Antibody Fv variants against a Spirochaetia acyl-CoA thioesterase

The target was an acyl-CoA thioesterase from Spirochaetia. Its site spanned strands rich in charged residues and the adjoining loops. Every structure here was modelled, and every effect on binding was computed rather than measured.

Target sequence: MKKEYYTVEKEFKVEFYDVDSMNIVYHGNYVKFMEVGRCALLDEIGYNYNEMRGENFSFPVVDIKVRYLKSLHFNEDAKICSSITEYENCLKVKYEIFNAKGELCTKAESTQMCVNEYTGESMLTCPENFVRKVNEAIALKNQG

Starting Fv: VH: QITLKESGPTLVKPTQTLTLTCTVSGFSLTSNYVHWIRQPPGKALEWLGVIYSRGDITYNAAFMSRLTITKDNSKNQVVLTMNNMDPVDTATYYCARQKKFNIYLDYWGQGTLVTVSS VL: DIQMTQSPSSLSASVGDRVTITCKASQDIFRRLAWYQQKPGKAPKLLIYDASKRYTGVPDRFSGSGYGTDFTFTISSLQPEDIATYFCQQDLLVPYTFGQGTKLEIK

Co-folded model of the target and the binder:
């Protein structure tokens, strides 16, 4: 089992534009839920997409895996738990989506590689400031 | 302080109906869920069902034909009713709290032993 | 229904010992597992959720691990107050089911 270095929870509601004519979330829209969770995660660690742009880095998604266990429906309350599982060489995030009853509905994972926007080249490691911010967030959470 | 307490009869005759009340304090039934679990002497815990904050219920299929769970949010009470009791239903009955989204049962009542005998 | 099988059913250990209890699920439950402690005449107490996460206020000596079907609960250094029966519980699918328990005694 991969280590979960830092986890953030975010609640959201399934909106009408997330579902198909059967009021079930269209499978492609789970990528949007993953982005919601990842943005909350990056905001909490203090290195979001504004900081990335300010340092001329980007983190394009290079791989996504989704496993659908139970459907989500229009107007359901849901919670996405987003966990960093790798952050030194690339950014890997594991996602779990729960309905209001606490049932596990979706498991997912994303992989993002860091790109130096000044040179256009993929980096072998994540930026030092990103790694430092993640380490600081872990330390603060452990202090309780 | 979060507490749950089971109350009701401790002795029931076969075929009679058991009614147990779980009285809760320190949290609202409008934002939390209450489970019923029982433990026959010397045996594993058995999950009976859950009532959610909006009042919908999920029962263990093995018991659903004779099991009813209701609640009164203003009285902080959750009520278990089990019809047609049998000696095999002798057990300690617990209620337990689940917060919204978090499936685990973090607070349990002390339990009440219900003996079913002729 | 998902069957949860614990082993051993009972064990005795000395203060300071490392104690390990295992729990096996009849099907893949990912990490949807909790561990509870129950002392005689007392209510169950949640120790571990999501297979490995320690509940608030639970001492560091208690830990859990596992994924899929095989799970382990560990007490790193047994204390006298740890005399209890320990249960695992799956929370993936209703009916939520419990292991039969492991009774822990101190020599």
């Amino acid at each position: 089992m991969k280590k979960e270095y830092y986890t953030v929870e975010k609640e959201f509601k399934v909106e009408f534009y997330d579902v198909d004519s059967m009021n079930i979330v269209y499978h492609g829209n789970y990528v949007k839920f993953m982005e919601v969770g990842r943005c909350a995660l990056l905001d909490e660690i203090g290195y979001n997409y504004n900081e990335m742009r300010g340092e001329n880095f980007s983190f394009p998604v290079v791989d996504i895996k989704v496993r659908y266990l139970k459907s989500l429906h229009f107007n359901e309350d849901a919670k996405i738990c987003s966990s960093i599982t790798e952050y030194e060489n690339c950014l890997k995030v594991k996602y779990e989506i729960f309905n209001a009853k606490g049932e596990l509905c979706t498991k997912a994972e994303s992989t993002q590689m860091c790109v130096n926007e000044y040179t256009g080249e993929s980096m072998l490691t994540c930026p030092e400031n990103f790694v430092r911010k993640v380490n600081e967030a872990i330390a603060l959470k452990n202090q309780g | 302080q979060i507490t749950l307490k089971e109350s009701g009869p401790t002795l029931v005759k076969p075929t009679q109906t058991l009614t147990l009340t779980c009285t809760v304090s320190g949290f609202s039934l409008t934002s939390n869920y209450v489970h019923w679990i029982r433990q026959p002497p010397g045996k594993a815990l058995e999950w009976l069902g859950v009532i959610y904050s909006r009042g919908d219920i999920t029962y263990n299929a093995a018991f659903m034909s004779r099991l009813t769970i209701t609640k009164d949010n203003s009285k902080n009470q959750v009520v278990l009713t089990m019809n047609n009791m049998d000696p095999v239903d002798t057990a300690t009955y617990y209620c337990a709290r689940q917060k919204k989204f978090n499936i685990y049962l973090d607070y349990w009542g002390q339990g009440t032993l219900v003996t079913v005998s002729s | 229904d998902i069957q949860m099988t614990q082993s051993p059913s009972s064990l005795s250990a000395s203060v300071g010992d490392r104690v390990t209890i295992t729990c096996k699920a009849s099907q893949d439950i990912f990490r949807r597992l909790a561990w509870y402690q129950q002392k005689p005449g007392k209510a169950p107490k949640l120790l571990i959720y999501d297979a490995s996460k320690r509940y608030t206020g639970v001492p560091d000596r208690f830990s859990g691990s596992g994924y899929g079907t095989d799970f382990t609960f560990t007490i790193s250094s047994l204390q006298p107050e740890d005399i209890a029966t320990y249960f695992c519980q799956q929370d993936l699918l209703v009916p939520y089911t419990f292991g039969q328990g492991t009774k822990l005694e101190i020599k």

Numbering is sequential along each chain; antibody residues are marked heavy or light, and all others are the target's. In the starting design, which served as the first reference, the heavy chain gathered around the Ala100–Lys101 loop, while the light chain reached Met1, Glu4, Leu69 and Leu104.

Light R31L with light Y96K ranked far worse than the reference. Light Arg31 in CDR-L1 had formed salt bridges with Glu4 and Glu96, despite the like charge of nearby Lys94, whereas light Tyr96 in CDR-L3 had only grazed Glu103. The variant could not be placed reliably. Leucine's inability to pair with the glutamates was a likely cause, though the lysine may have contributed.

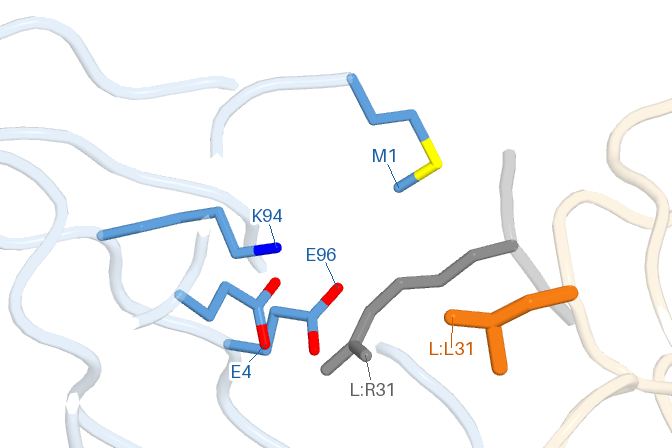
Light R31L is shown with Met1, Glu4, Lys94 and Glu96, the old side chain in gray, the new in orange and target residues in blue. Throughout, dashed lines are the polar contacts of just the one model drawn; the text counts only contacts that most of the models share.

Heavy N33 in place of tyrosine (Y33N), together with heavy N102Y, was predicted to bind far more tightly and became the reference. In CDR-H3, heavy Asn102 had hydrogen-bonded to Lys79; the tyrosine bonded to Glu9 and lay against both Glu9 and Lys79. In CDR-H1, heavy Asn33 gave up the old ring's packing and hydrogen bond at Ala100. The pose shifted, bringing light Arg31 against Met1. A ring with a polar tip plausibly suited these long, charged side chains, but neither substitution was tested alone.

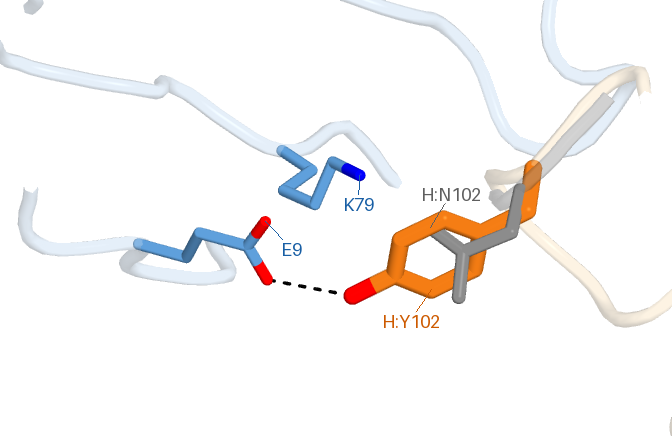
Heavy N102Y is shown beside Glu9 and Lys79.

Heavy R54Q with heavy D56E, both in CDR-H2, ranked worse. Heavy Gln54 traded arginine's salt bridge to Asp77 for a bond to that residue's backbone, kept the Asn75 backbone bond, met Glu76 and removed a like charge near Lys13. Heavy Glu56 preserved the salt bridge to Lys101. Hydrogen bonds appeared elsewhere, but heavy Tyr102 and heavy Ile103 lost their packing, which may have outweighed them.

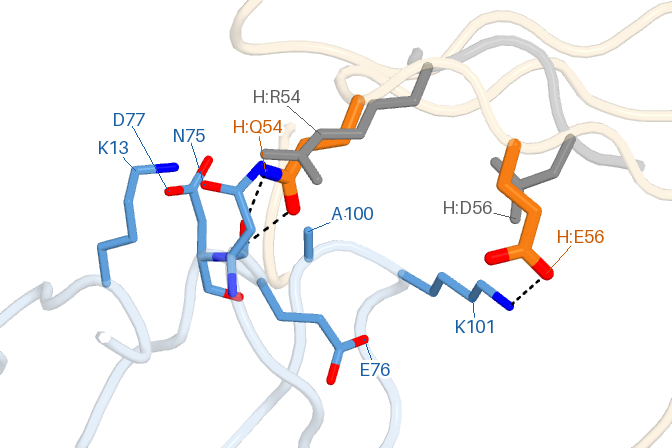
Heavy R54Q and D56E appear with Lys13, Asn75, Glu76, Asp77 and Lys101.

The variant carrying heavy N33Q and heavy Y102E was expected to be a much weaker binder. No dependable pose emerged. Heavy Asn33 had made little contact, so the likelier cost was replacing the ring against Glu9 and Lys79 with a carboxylate that Glu9 could repel.

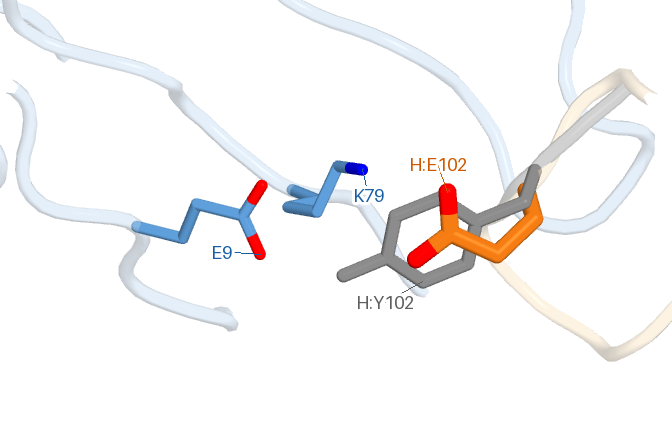
Heavy Y102E is laid onto the earlier pose near Glu9 and Lys79.

Combining heavy Y52W with heavy F101N was predicted to be severely damaging. Heavy Tyr52 in CDR-H2 had rested on Lys101. Heavy Phe101 in CDR-H3 had nestled among Glu11, Asp77, Ala78, Lys79, Asn99 and Ala100, its backbone hydrogen-bonded to that of Ala100. Small, polar asparagine probably could not fill this space, although the uncertain pose left the tryptophan's part unknown.

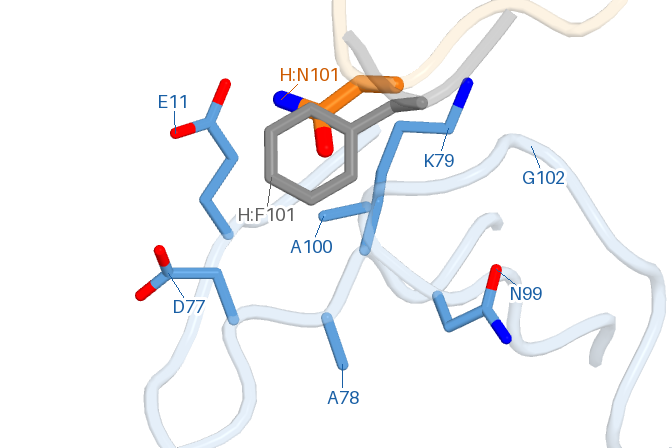
Heavy F101N is laid onto the earlier pose among Glu11, Asp77, Lys79 and Ala100.

Heavy F101Y with heavy I103A was predicted to bind more weakly. Heavy Ile103 in CDR-H3 had leaned on Gly102. The Fv now sat differently, with heavy Tyr101 against Phe57 and backbone-bonded to Thr125, and heavy Ala103 just brushing Asn89 and Thr125. Either the added hydroxyl or the shortened side chain could have disfavored the original site.

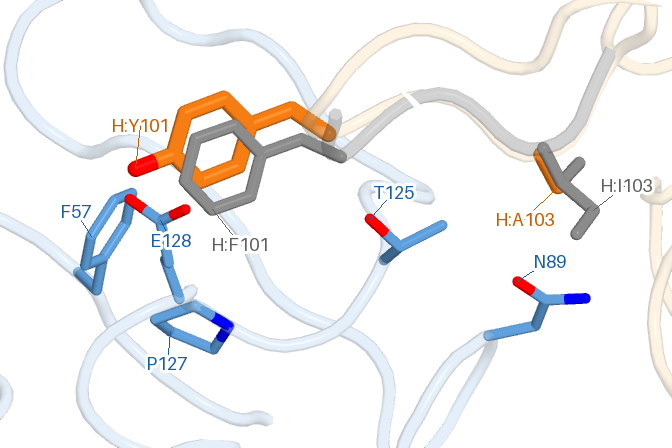
Heavy F101Y and I103A appear near Phe57, Asn89 and Thr125, with the old binder laid onto the variant's pose.

Heavy Y52M paired with light R32K ranked much worse. Light Arg32 in CDR-L1 had lain across Phe98 and Leu104, and heavy Tyr52 against Lys101. Both substitutions replaced a flat group with a narrow, flexible one, perhaps reducing packing, but there was no trustworthy pose to confirm it.

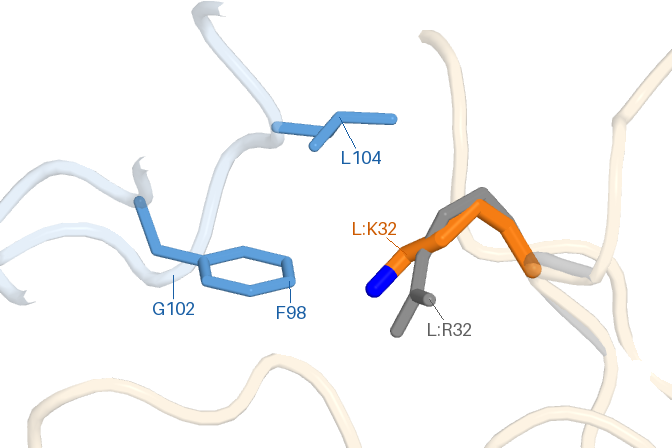
Light R32K is laid onto the earlier pose beside Phe98, Gly102 and Leu104.

Heavy K100I and heavy I103Q were predicted to be tolerated, ranking about level with the reference, and were not carried forward. In CDR-H3, heavy Ile100 kept lysine's contact with Ala100 but lost its salt bridge to Asp77. Heavy Gln103 stayed against Gly102, bonded to its backbone and reached Phe98. Packing was also gained and lost elsewhere, so these changes may have cancelled.

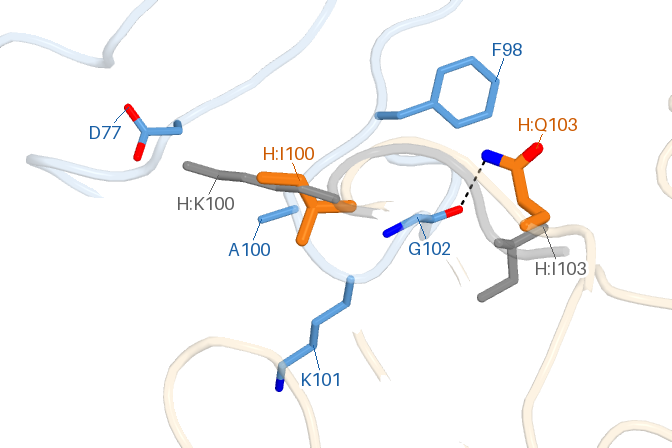
Heavy K100I and I103Q are shown with Asp77, Phe98, Ala100 and Gly102.

With heavy N33E and light R32M, the Fv was expected to be a far weaker binder. It adopted another pose, in which heavy Glu33 had no lasting contact and light Met32 touched Arg132 instead of Phe98 and Leu104. This again suggested a role for light Arg32, without isolating it.

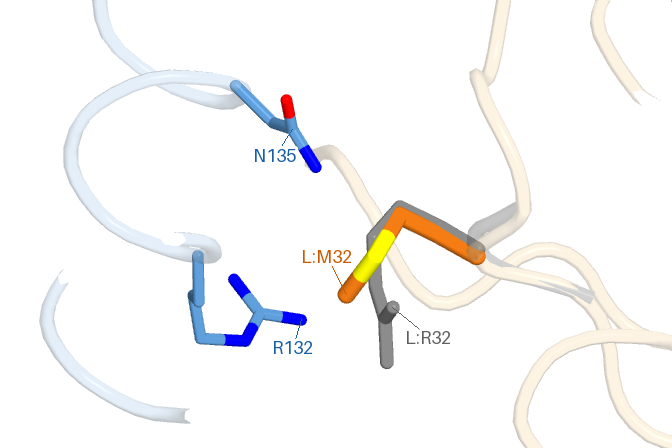
Light R32M appears near Arg132 and Asn135, with the old binder laid onto the variant's pose.

Light F30G with light Y96N ranked far worse. Light Phe30 in CDR-L1 had covered Arg67, Leu69 and Lys107, and neither new residue kept a steady contact. The salt bridge from light Arg31 to Glu4 and some CDR-H3 packing also disappeared. Since light Tyr96 had scarcely touched the target, losing the phenyl ring seemed the larger cost.

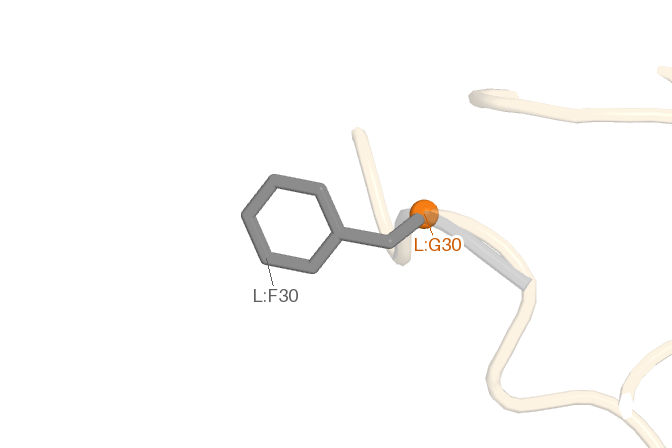
Light F30G appears with the old binder laid onto the variant's pose and no target residue close enough to draw.

Heavy N33D plus heavy F101Y was predicted to bind much more weakly. The model settled on no convincing pose. The close surroundings of heavy Phe101 may have left no room for a hydroxyl, though the new charge at heavy position 33 could also have mattered.

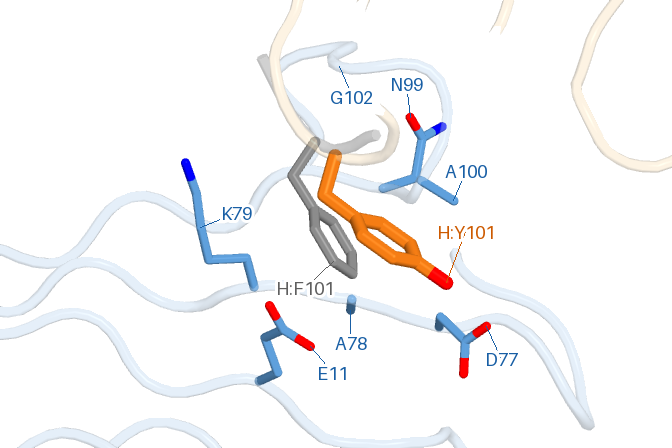
Heavy F101Y is laid onto the earlier pose among Glu11, Asp77, Ala78 and Lys79.

Heavy F101Y with light R31K also ranked far worse, and its placement was uncertain. Lysine kept the positive charge but may have spanned Glu4 and Glu96 less well than arginine's broad guanidinium group. Tyrosine at heavy position 101 had now fared poorly with three different partners, which pointed toward the hydroxyl.

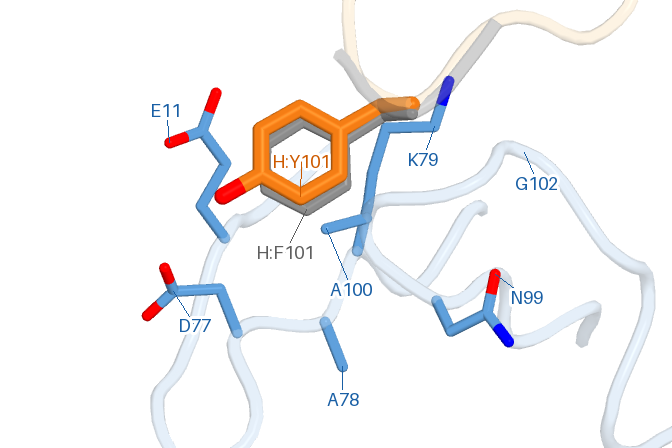
Heavy F101Y is shown with Glu11, Asp77, Lys79, Asn99 and Ala100.

Introducing heavy D56W and heavy F101G was predicted to be highly damaging. No reliable pose remained. Tryptophan could not replace the salt bridge to Lys101, and glycine removed the central ring altogether; either loss might have sufficed.

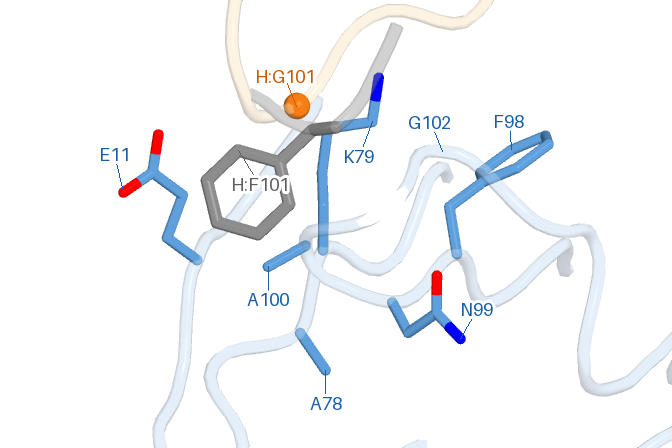
Heavy F101G is laid onto the earlier pose near Glu11, Ala78, Lys79 and Ala100.

Heavy K100R with heavy F101N was expected to be a much weaker binder. It could not be positioned with confidence. Arginine retained the charge that had paired with Asp77, leaving the missing phenyl ring as the more probable cause.

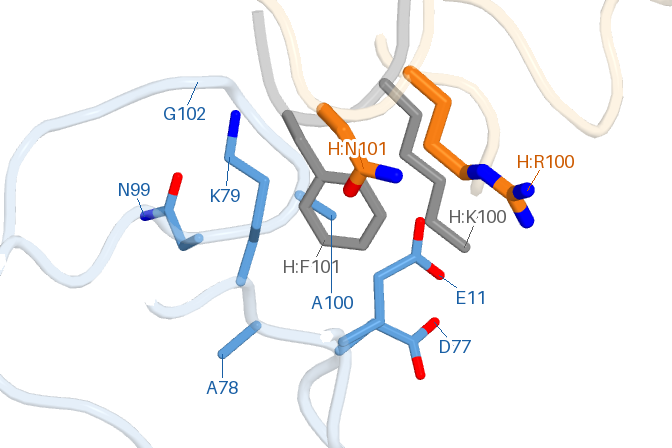
Heavy K100R and F101N are laid onto the earlier pose beside Glu11, Asp77, Lys79 and Ala100.

Heavy R54N with heavy K100R ranked better and became the reference. Heavy Asn54 made no steady contact, giving up the bonds to Asn75 and Asp77 along with the like charge near Lys13. Heavy Arg100 kept the Asp77 salt bridge without lysine's packing, and heavy Asp56 now packed against Lys101. Reduced repulsion may have helped, but the contacts did not clearly explain the gain. The result did support blaming heavy F101N in the preceding variant.

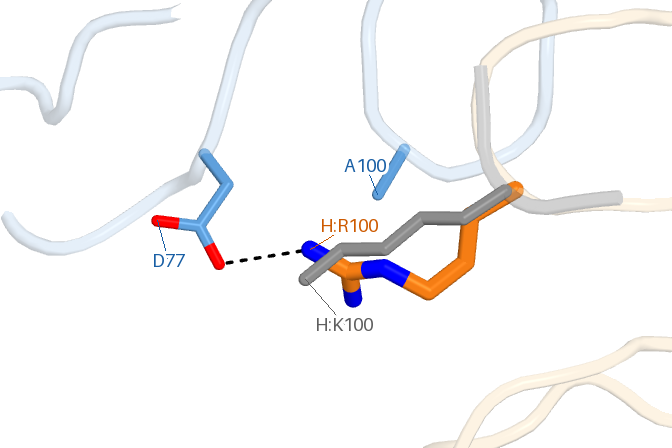
Heavy K100R is shown with Asp77 and Ala100.

The best design overall carried heavy Y33N, R54N, K100R and N102Y, with the light chain unchanged. It ranked far better than the start, and its interface was predicted with confidence.

Final Fv: VH: QITLKESGPTLVKPTQTLTLTCTVSGFSLTSNNVHWIRQPPGKALEWLGVIYSNGDITYNAAFMSRLTITKDNSKNQVVLTMNNMDPVDTATYYCARQKRFYIYLDYWGQGTLVTVSS VL: DIQMTQSPSSLSASVGDRVTITCKASQDIFRRLAWYQQKPGKAPKLLIYDASKRYTGVPDRFSGSGYGTDFTFTISSLQPEDIATYFCQQDLLVPYTFGQGTKLEIK

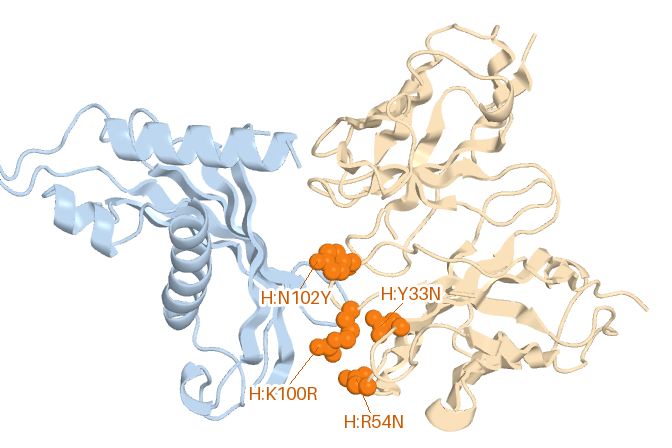
The final complex is shown with the target in pale blue, the binder in pale orange and side chains differing from the start as orange spheres.

Although substitutions always came in pairs, the predictions most consistently favored phenylalanine at heavy 101, set between the strands and the Ala100 loop. Around it they favored tyrosine at heavy 102 for Glu9 and Lys79, and heavy Tyr52 and heavy Asp56 for Lys101, whose backbone bonded to heavy Gln98. Arginine at heavy 100 suited Asp77, though isoleucine was tolerated there alongside glutamine at heavy 103. On the light chain they favored Phe30 over Leu69, Arg31 between Glu4 and Glu96, and Arg32 across Phe98 and Leu104. They argued against shrinking or hydroxylating heavy Phe101, placing acids at heavy 33 or 102, and replacing those three CDR-L1 residues, even with lysine for arginine.